# A nanobody against a DUF1080 domain-containing protein

We began with a nanobody whose CDR2 and CDR3 loops rested against loops and helical segments of its target, a DUF1080 domain-containing protein from a Bacteroidota bacterium. All structures and outcomes here came from computer prediction, and none was measured at the bench.

The target sequence: MFSRKLKTLKYLYIAVAALLLACASEEQPVEITLFNGEDLSGWHLYNEEKTPSIWSVEDGLLTCDPSNDGAFGDLVTDLTYEGDYIFQCSWRVDSAGNSGIFFHVLETQSLAAPWMSGVEYQILDHSDTTNHNYGDPTRMSGALYGFQELPDSLIYHQGDWNRTEVHMKGGVITYFLNGVQTAQMDLNGEPWKAAVAASRFQEYDAFGKPRNGRIGLQAWKGRVQFKDITLRR

The starting nanobody: DVQLVESGGGVVQPGGSLRLSCVASGYTGTFDEMGWYRQAPGKEREKVAHILIGGGAGYADSAKGRFTISRDESKNTVYLQMNSLRPEDTAAYYCRAMDFDDDLSYWGQGTLVTVSS

Predicted structure:
């Protein structure tokens, strides 16, 4: 004959276990595919309706080739993103290539390009020693362009795929290149505001401010390709 | 040495049109951004329009729908077509050209636009 204490302890243990299971069932991050590998659905040229452009899909790769006859311009997401997220992509840049990824982009007719509002994750061909950015640790691949020195431990895959990860959390943006943290900045902080005020970006009131904004891919010089472009919330 | 020379200013009646031109000399290559600014008497200089290499353009609210910026990269020239001019468009208009690679910015000496009856 089991005592009432043994039965009561059993139900208490079951209830505690159920509570722990409920806590362990917290919502998992949702991964959104931003590039479908087939066409430019979900993307458009900044401030443009639509047009044949220098952006295309080649063998499942999102490709920018500025030598093409189509309209020149930066590519931005059709949707805007607010709050916390993790952005990921892989990219490969050809010889003399220069590109970038923009975050917090404001699309407006008073600003000609995403870089006038969004902060840039730099993409550069490191074999081009004649590029004016070469050797500047604030302007090589993975940099928060023009603002923070890259780490000495930088991992860069010359002529091959590089993996970018960008964390946006509570107004703090953190960059990674091939698993190595390359930049971190509180975009609401006074150090950031002072840095912007001391830079050429000071003339752009929208620059570097967290918002419900677009993600952009830079068209600049040379050919660049992107794949596996995702957003995780 | 790099020089920017504006032309096409003058006196025009309200509702009229003017086309400003700015020719850059002494620069090898293509400017990353060119633009038009204006300064009315007693006011601060304001951006009117700008255009990037590749043709992307932006306009101040006061210019949108009335002014069109364009460039001819082969001639190092930027234009501002100004339509439906108003008395408040009266200002000195300045051309600006920028080389982002070298962090260089150049200004013209200005051309006067007067909109009056």
């Amino acid at each position: 004959m089991f005592s009432r204490k043994l039965k009561t302890l059993k139900y208490l243990y079951i209830a505690v276990a159920a509570l722990l299971l409920a806590c362990a069932s917290e919502e998992q991050p949702v991964e959104i595919t931003l590039f479908n590998g087939e066409d430019l659905s979900g993307w458009h040229l900044y401030n443009e309706e639509k047009t044949p452009s220098i952006w295309s899909v080649e063998d499942g790769l999102l490709t920018c080739d500025p030598s093409n006859d189509g309209a020149f311009g930066d590519l931005v997401t059709d949707l805007t993103y607010e709050g916390d997220y993790i952005f990921q992509c892989s990219w490969r840049v050809d010889s003399a290539g220069n590109s970038g990824i923009f975050f917090h982009v404001l699309e407006t007719q008073s600003l000609a390009a995403p870089w006038m509002s969004g902060v840039e994750y730099q993409i550069l061909d490191h074999s081009d020693t004649t590029n004016h950015n070469y050797g500047d640790p604030t302007r090589m691949s993975g940099a928060l362009y023009g603002f923070q020195e890259l780490p000495d431990s930088l991992i860069y895959h010359q002529g091959d795929w590089n993996r970018t990860e960008v964390h946006m959390k509570g107004g703090v943006i953190t960059y990674f290149l091939n698993g190595v943290q390359t930049a971190q900045m509180d975009l609401n902080g006074e150090p950031w505001k002072a840095a912007v005020a001391a830079s050429r970006f000071q003339e752009y009131d929208a620059f570097g401010k967290p918002r419900n904004g677009r993600i952009g891919l830079q068209a600049w010089k040379g050919r660049v390709q992107f794949k596996d472009i995702t957003l995780r919330r | 040495d790099v020089q920017l020379v504006e032309s096409g200013g003058g006196v025009v009646q309200p509702g009229g049109s003017l086309r400003l031109s700015c020719v850059a000399s002494g620069y090898t290559g293509t400017f990353d951004e060119m633009g038009w600014y204006r300064q009315a008497p007693g006011k601060e200089r304001e951006k009117v329009a700008h255009i990037l290499i590749g043709g992307g353009a932006g306009y101040a609210d006061s210019a949108k729908g009335r002014f069109t910026i364009s460039r001819d990269e082969s001639k190092n020239t930027v234009y501002l077509q100004m339509n439906s001019l108003r008395p408040e468009d009266t200002a000195a208009y300045y051309c600006r050209a920028m080389d982002f690679d070298d962090d260089l910015s150049y200004w013209g000496q200005g051309t006067l636009v007067t909109v009056s009856s």

Numbering runs sequentially along each chain, with no antibody scheme. The binder's CDR2 lay across the target's Ala112, Trp115, Met116 and Trp220, while Phe100 in CDR3 leaned on target Trp115 and Arg200. Binder Glu33 hydrogen-bonded to target Tyr204, and binder His50 to the backbone of Ala112.

Every mutation was made in the binder, and each design was compared with the best so far, which we'll call the reference.

## 1. L52D and R96K

Leu52, in CDR2, rested on the target's Ala112, Trp115 and Met116, and Arg96, in CDR3, formed a salt bridge with target Glu203. Together, L52D and R96K were predicted to impair binding severely, and no reliable pose emerged. We might suspect the aspartate, since burying a charge against nonpolar groups is costly, but the pair couldn't establish that.

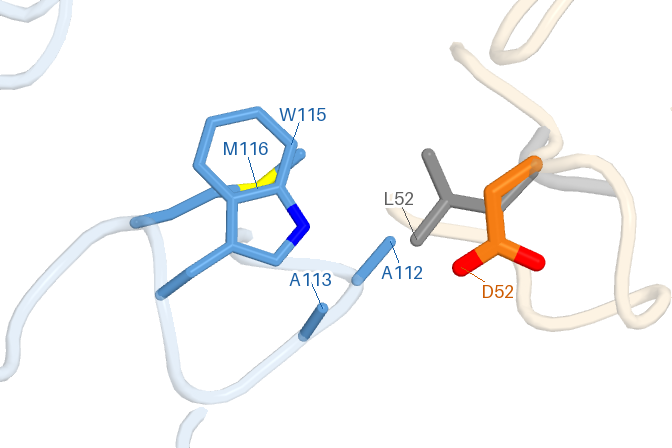
L52D overlaid on the earlier pose near target Ala112, Trp115 and Met116, with the old side chain gray, the new one orange and target residues blue. Here and below, any dashes link polar atoms that lie close in one sampled model; some don't hold up in repeat predictions, and the text doesn't count them.

## 2. Y59S

Tyr59, in CDR2, made a backbone-to-backbone hydrogen bond with target Gln109. Y59S left predicted binding about the same. Serine only grazed Gln109 and Ser110, and binder Lys64 lost touch with Gln109, while binder Lys47 gained a salt bridge to target Glu203. Perhaps these changes balanced out. We kept tyrosine.

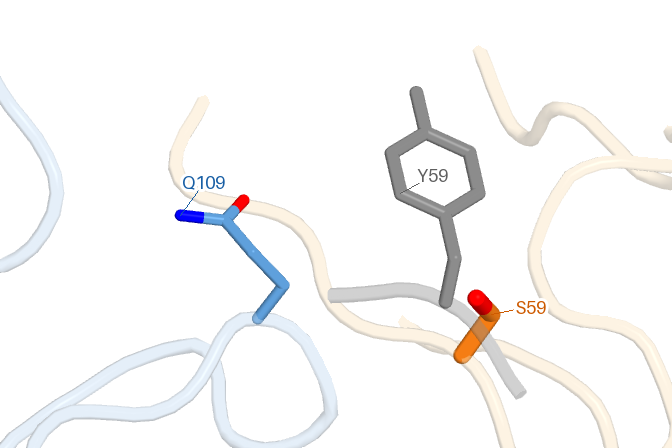
Y59S beside target Gln109.

## 3. A57G

Ala57, also in CDR2, just brushed target Gln109 and Ala112. Removing its methyl group with A57G was predicted to impair binding sharply, leaving no dependable pose. Such faint contacts don't explain that, though another glycine may have made this glycine-rich loop too flexible.

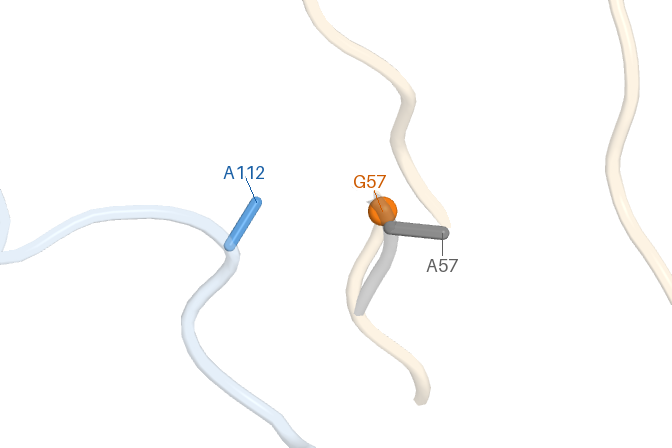
A57G near target Ala112.

## 4. D101V

In CDR3, Asp101 lay against target His132 and hydrogen-bonded to it. With D101V, predicted binding hardly moved. Valine kept the packing without the hydrogen bond, suggesting that the bond contributed little. The reference stood.

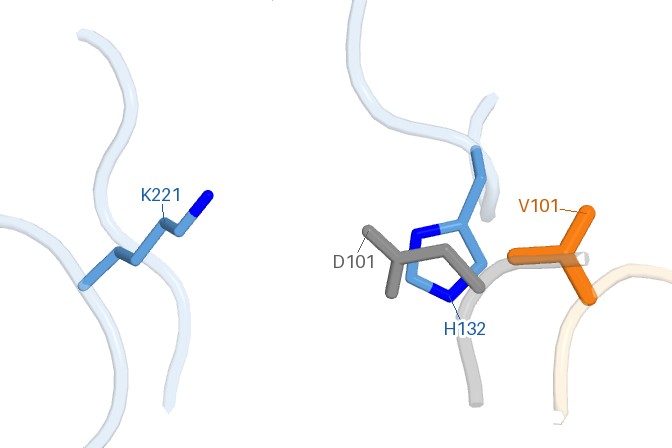
D101V with target His132 and Lys221.

## 5. L52M and I53F

Next came L52M, at the leucine covering target Ala112, Trp115 and Met116, and I53F, at its neighbor touching target Trp220. The prediction was essentially unchanged. Met52 contacted Trp115, Met116 and Trp220, while Phe53 lay against target Phe72. This surface seemed to accept other hydrophobic side chains, but we carried neither forward.

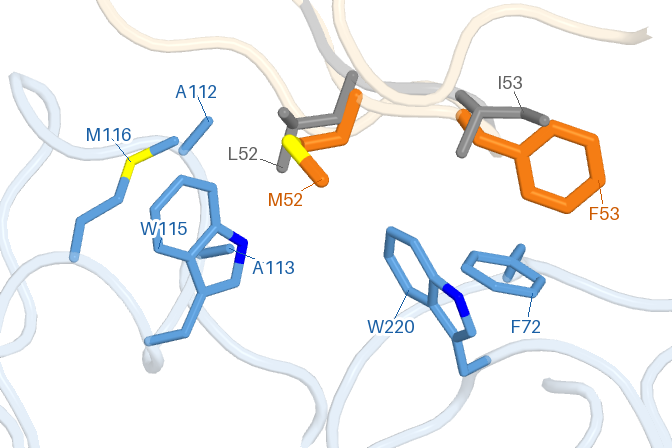
L52M and I53F among target Phe72, Trp115, Met116 and Trp220.

## 6. G54R and D101S

Gly54, in CDR2, scarcely reached target Phe72, and Asp101 still bonded to target His132. G54R with D101S was predicted to improve binding, and this became the reference.

Arg54 now rested on Phe72, and Ser101 on His132. Binder Lys47 gained a salt bridge to target Glu203, although binder Glu33 sat near that like charge and Ile53 left target Trp220. Covering Phe72 plausibly helped, but neither mutation was tested alone.

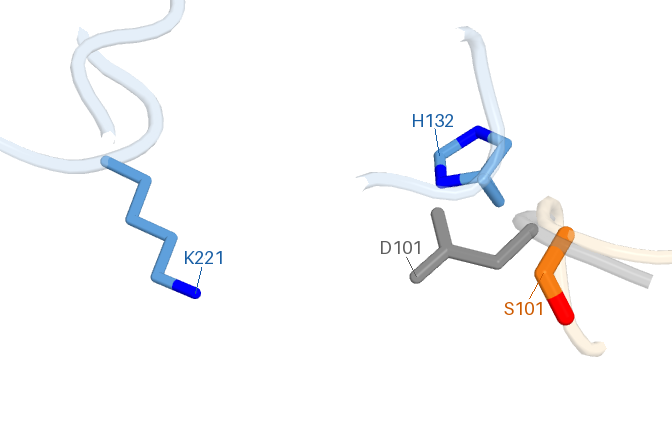
D101S with target His132 and Lys221.

## 7. D103Y

In this reference, Asp103 of CDR3 formed salt bridges with target Arg139 and Arg200. D103Y was predicted to impair binding, so the aspartate stayed.

Tyrosine found plenty to touch, packing against the target's Trp115, Tyr145, Arg200 and Phe201 and hydrogen-bonding to Glu120. But the arginines lost their partner, binder Lys47 lost its bridge to Glu203, and Leu52 came off Met116. The added packing apparently couldn't repay those losses.

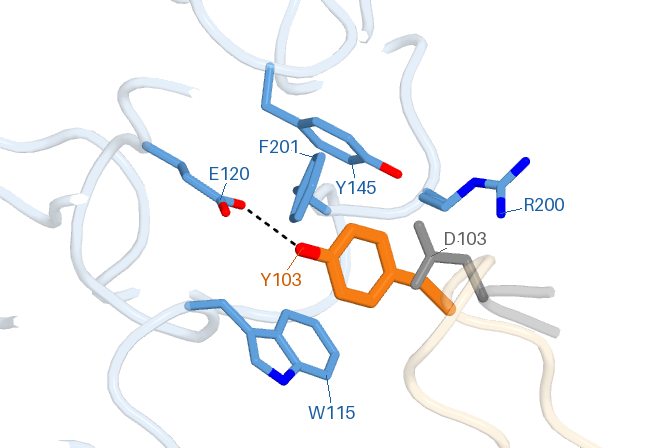
D103Y, with the old binder overlaid on the new pose, among target Trp115, Glu120, Tyr145, Arg200 and Phe201.

## 8. R54Y

Back in CDR2, Arg54 lay on target Phe72. R54Y made no real difference to predicted binding, and we retained arginine. Tyrosine touched both Phe72 and Trp220, so a positive charge seemed unnecessary beside these aromatic rings.

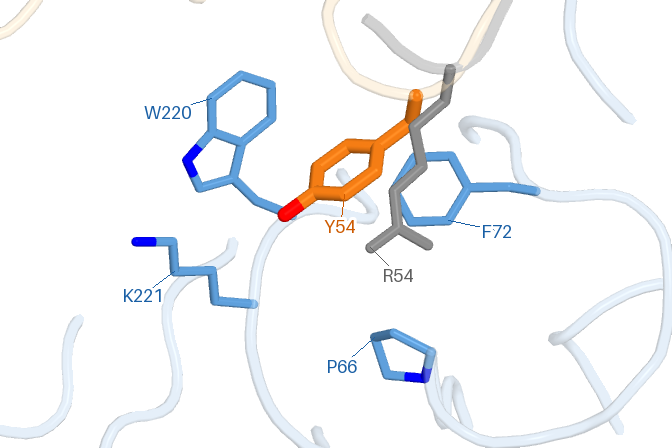
R54Y with target Phe72 and Trp220.

## 9. R54K and G58F

R54K again replaced the arginine on target Phe72, while G58F replaced a CDR2 glycine that skimmed the target loop from Gln109 to Ala112. The pair was predicted to impair binding greatly, with no trustworthy pose. Since lysine is a conservative replacement, crowding by phenylalanine seemed the likelier cause, though it wasn't isolated.

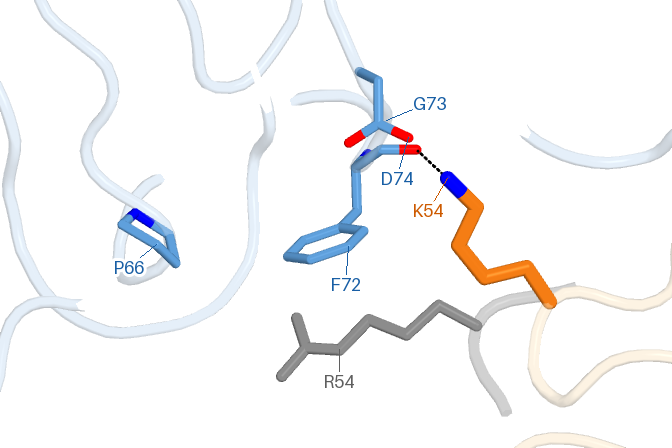
R54K near target Pro66, Phe72 and Gly73.

## 10. G58N

G58N changed only that glycine facing the target's Gln109 to Ala112. It was predicted to impair binding drastically, again without a credible pose. Position 58 may have had little room for a side chain, or needed a backbone shape that glycine adopts most easily.

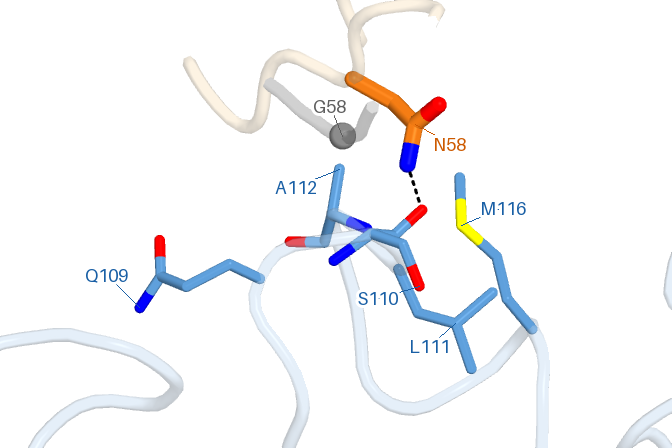
G58N beside target Gln109, Ser110, Leu111 and Ala112.

## 11. R96K

Here R96K came alone, at the arginine paired with target Glu203. It was predicted to improve binding, and we carried it forward. Lysine kept the same salt bridge, so the contacts don't explain the gain. The result did strengthen the suspicion against L52D in design 1, although the background had changed.

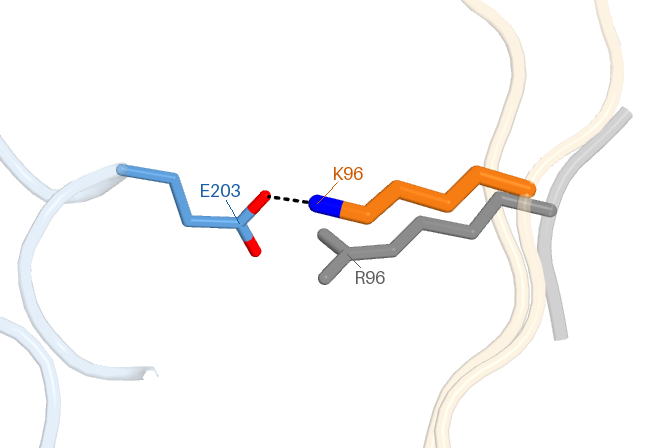
R96K with target Glu203.

## 12. G56K

Gly56, in CDR2, made only glancing contact with target Ala112. G56K was predicted to improve binding and gave us a new reference. Lysine reached target Glu48 and formed a salt bridge, probably helping by adding a charge pair where glycine had offered almost nothing.

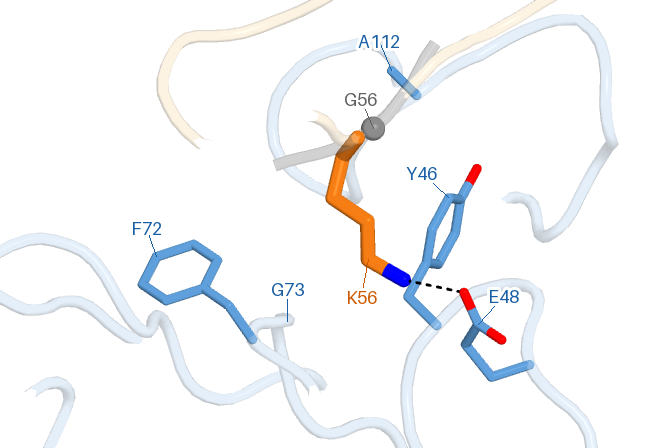
G56K with target Tyr46, Glu48, Phe72 and Ala112.

## 13. L52E and R54F

Leu52 still covered target Ala112, Trp115 and Met116, while Arg54, on target Phe72, now also hydrogen-bonded to the backbone of Trp220. Combining L52E and R54F was predicted to impair binding severely, and no convincing pose remained. Because tyrosine had been tolerated at 54, an acid on the hydrophobic patch was again the likelier problem.

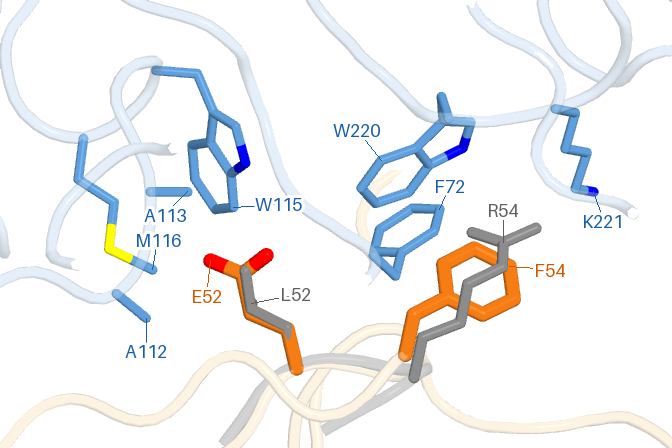
L52E and R54F overlaid on the earlier pose, near target Phe72, Trp115, Met116 and Trp220.

## 14. K56I and G58S

K56I replaced the lysine bridging to target Glu48, and G58S the glycine skimming the target's Gln109 to Ala112. These were predicted to impair binding heavily.

Ile56 packed against target Phe72 and Ala112. Ser58 touched Ser110, Leu111 and Ala112 and hydrogen-bonded to the Ser110 backbone. Despite those contacts, losing the salt bridge, losing the glycine, or both, seemed to cost far more.

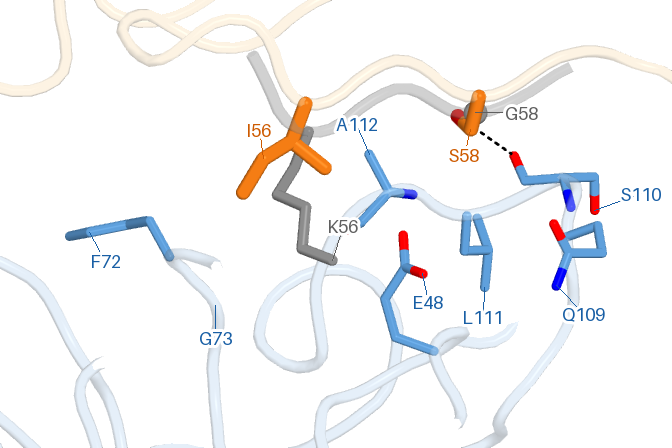
K56I and G58S with target Glu48, Phe72, Ser110, Leu111 and Ala112.

## 15. R54N

Arg54 lay on target Phe72 and bonded to the Trp220 backbone. After R54N, predicted binding stayed roughly level, so arginine remained. Asparagine kept the Phe72 contact without the hydrogen bond, and binder Phe100 lost touch with Trp220. Reaching Phe72 may have mattered more than which side chain did it.

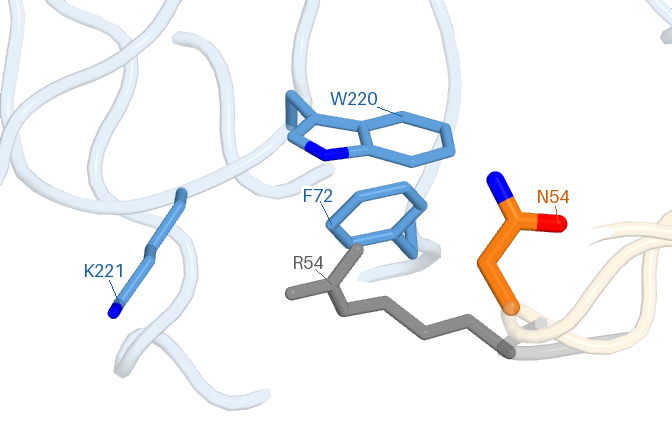
R54N with target Phe72, Trp220 and Lys221.

## What this target wants

The best was design 12, carrying G54R, G56K, R96K and D101S. It was predicted to bind far better than the start, with a confidently modelled interface.

Its sequence: DVQLVESGGGVVQPGGSLRLSCVASGYTGTFDEMGWYRQAPGKEREKVAHILIRGKAGYADSAKGRFTISRDESKNTVYLQMNSLRPEDTAAYYCKAMDFSDDLSYWGQGTLVTVSS

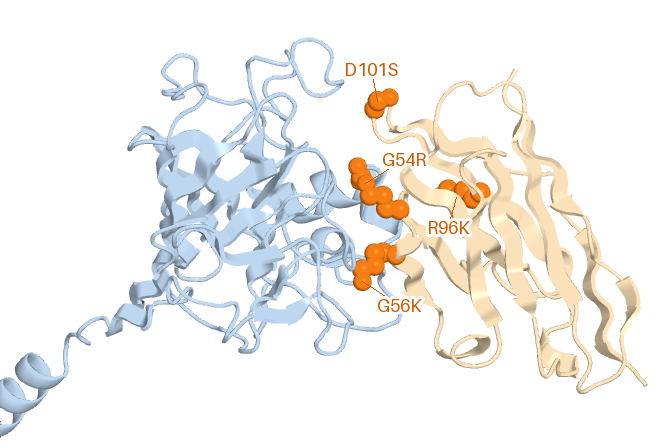
The final complex, with the target pale blue, the binder pale orange and the side chains that differ from the start as orange spheres.

The predictions favored a hydrophobic center, with binder Leu52, Ile53 and Phe100 covering the target's Trp115, Met116 and Trp220. Around it they favored complementary charges: lysine at 56 for target Glu48, lysine at 96 for Glu203, which binder Lys47 and Tyr37 also engaged, and aspartate at 103 for Arg139 and Arg200. Hydrogen bonds from binder Glu33 and His50 persisted, though we never varied those residues.

There was latitude at 54, where arginine, tyrosine and asparagine all reached target Phe72, and at 101, where aspartate, valine and serine all touched His132.

The predictions argued against trading Asp103's charge for aromatic bulk and, from paired mutations only, against an acid at 52. They also favored keeping Ala57 and Gly58, which hardly touched the target, yet every design that altered either was predicted to bind far worse.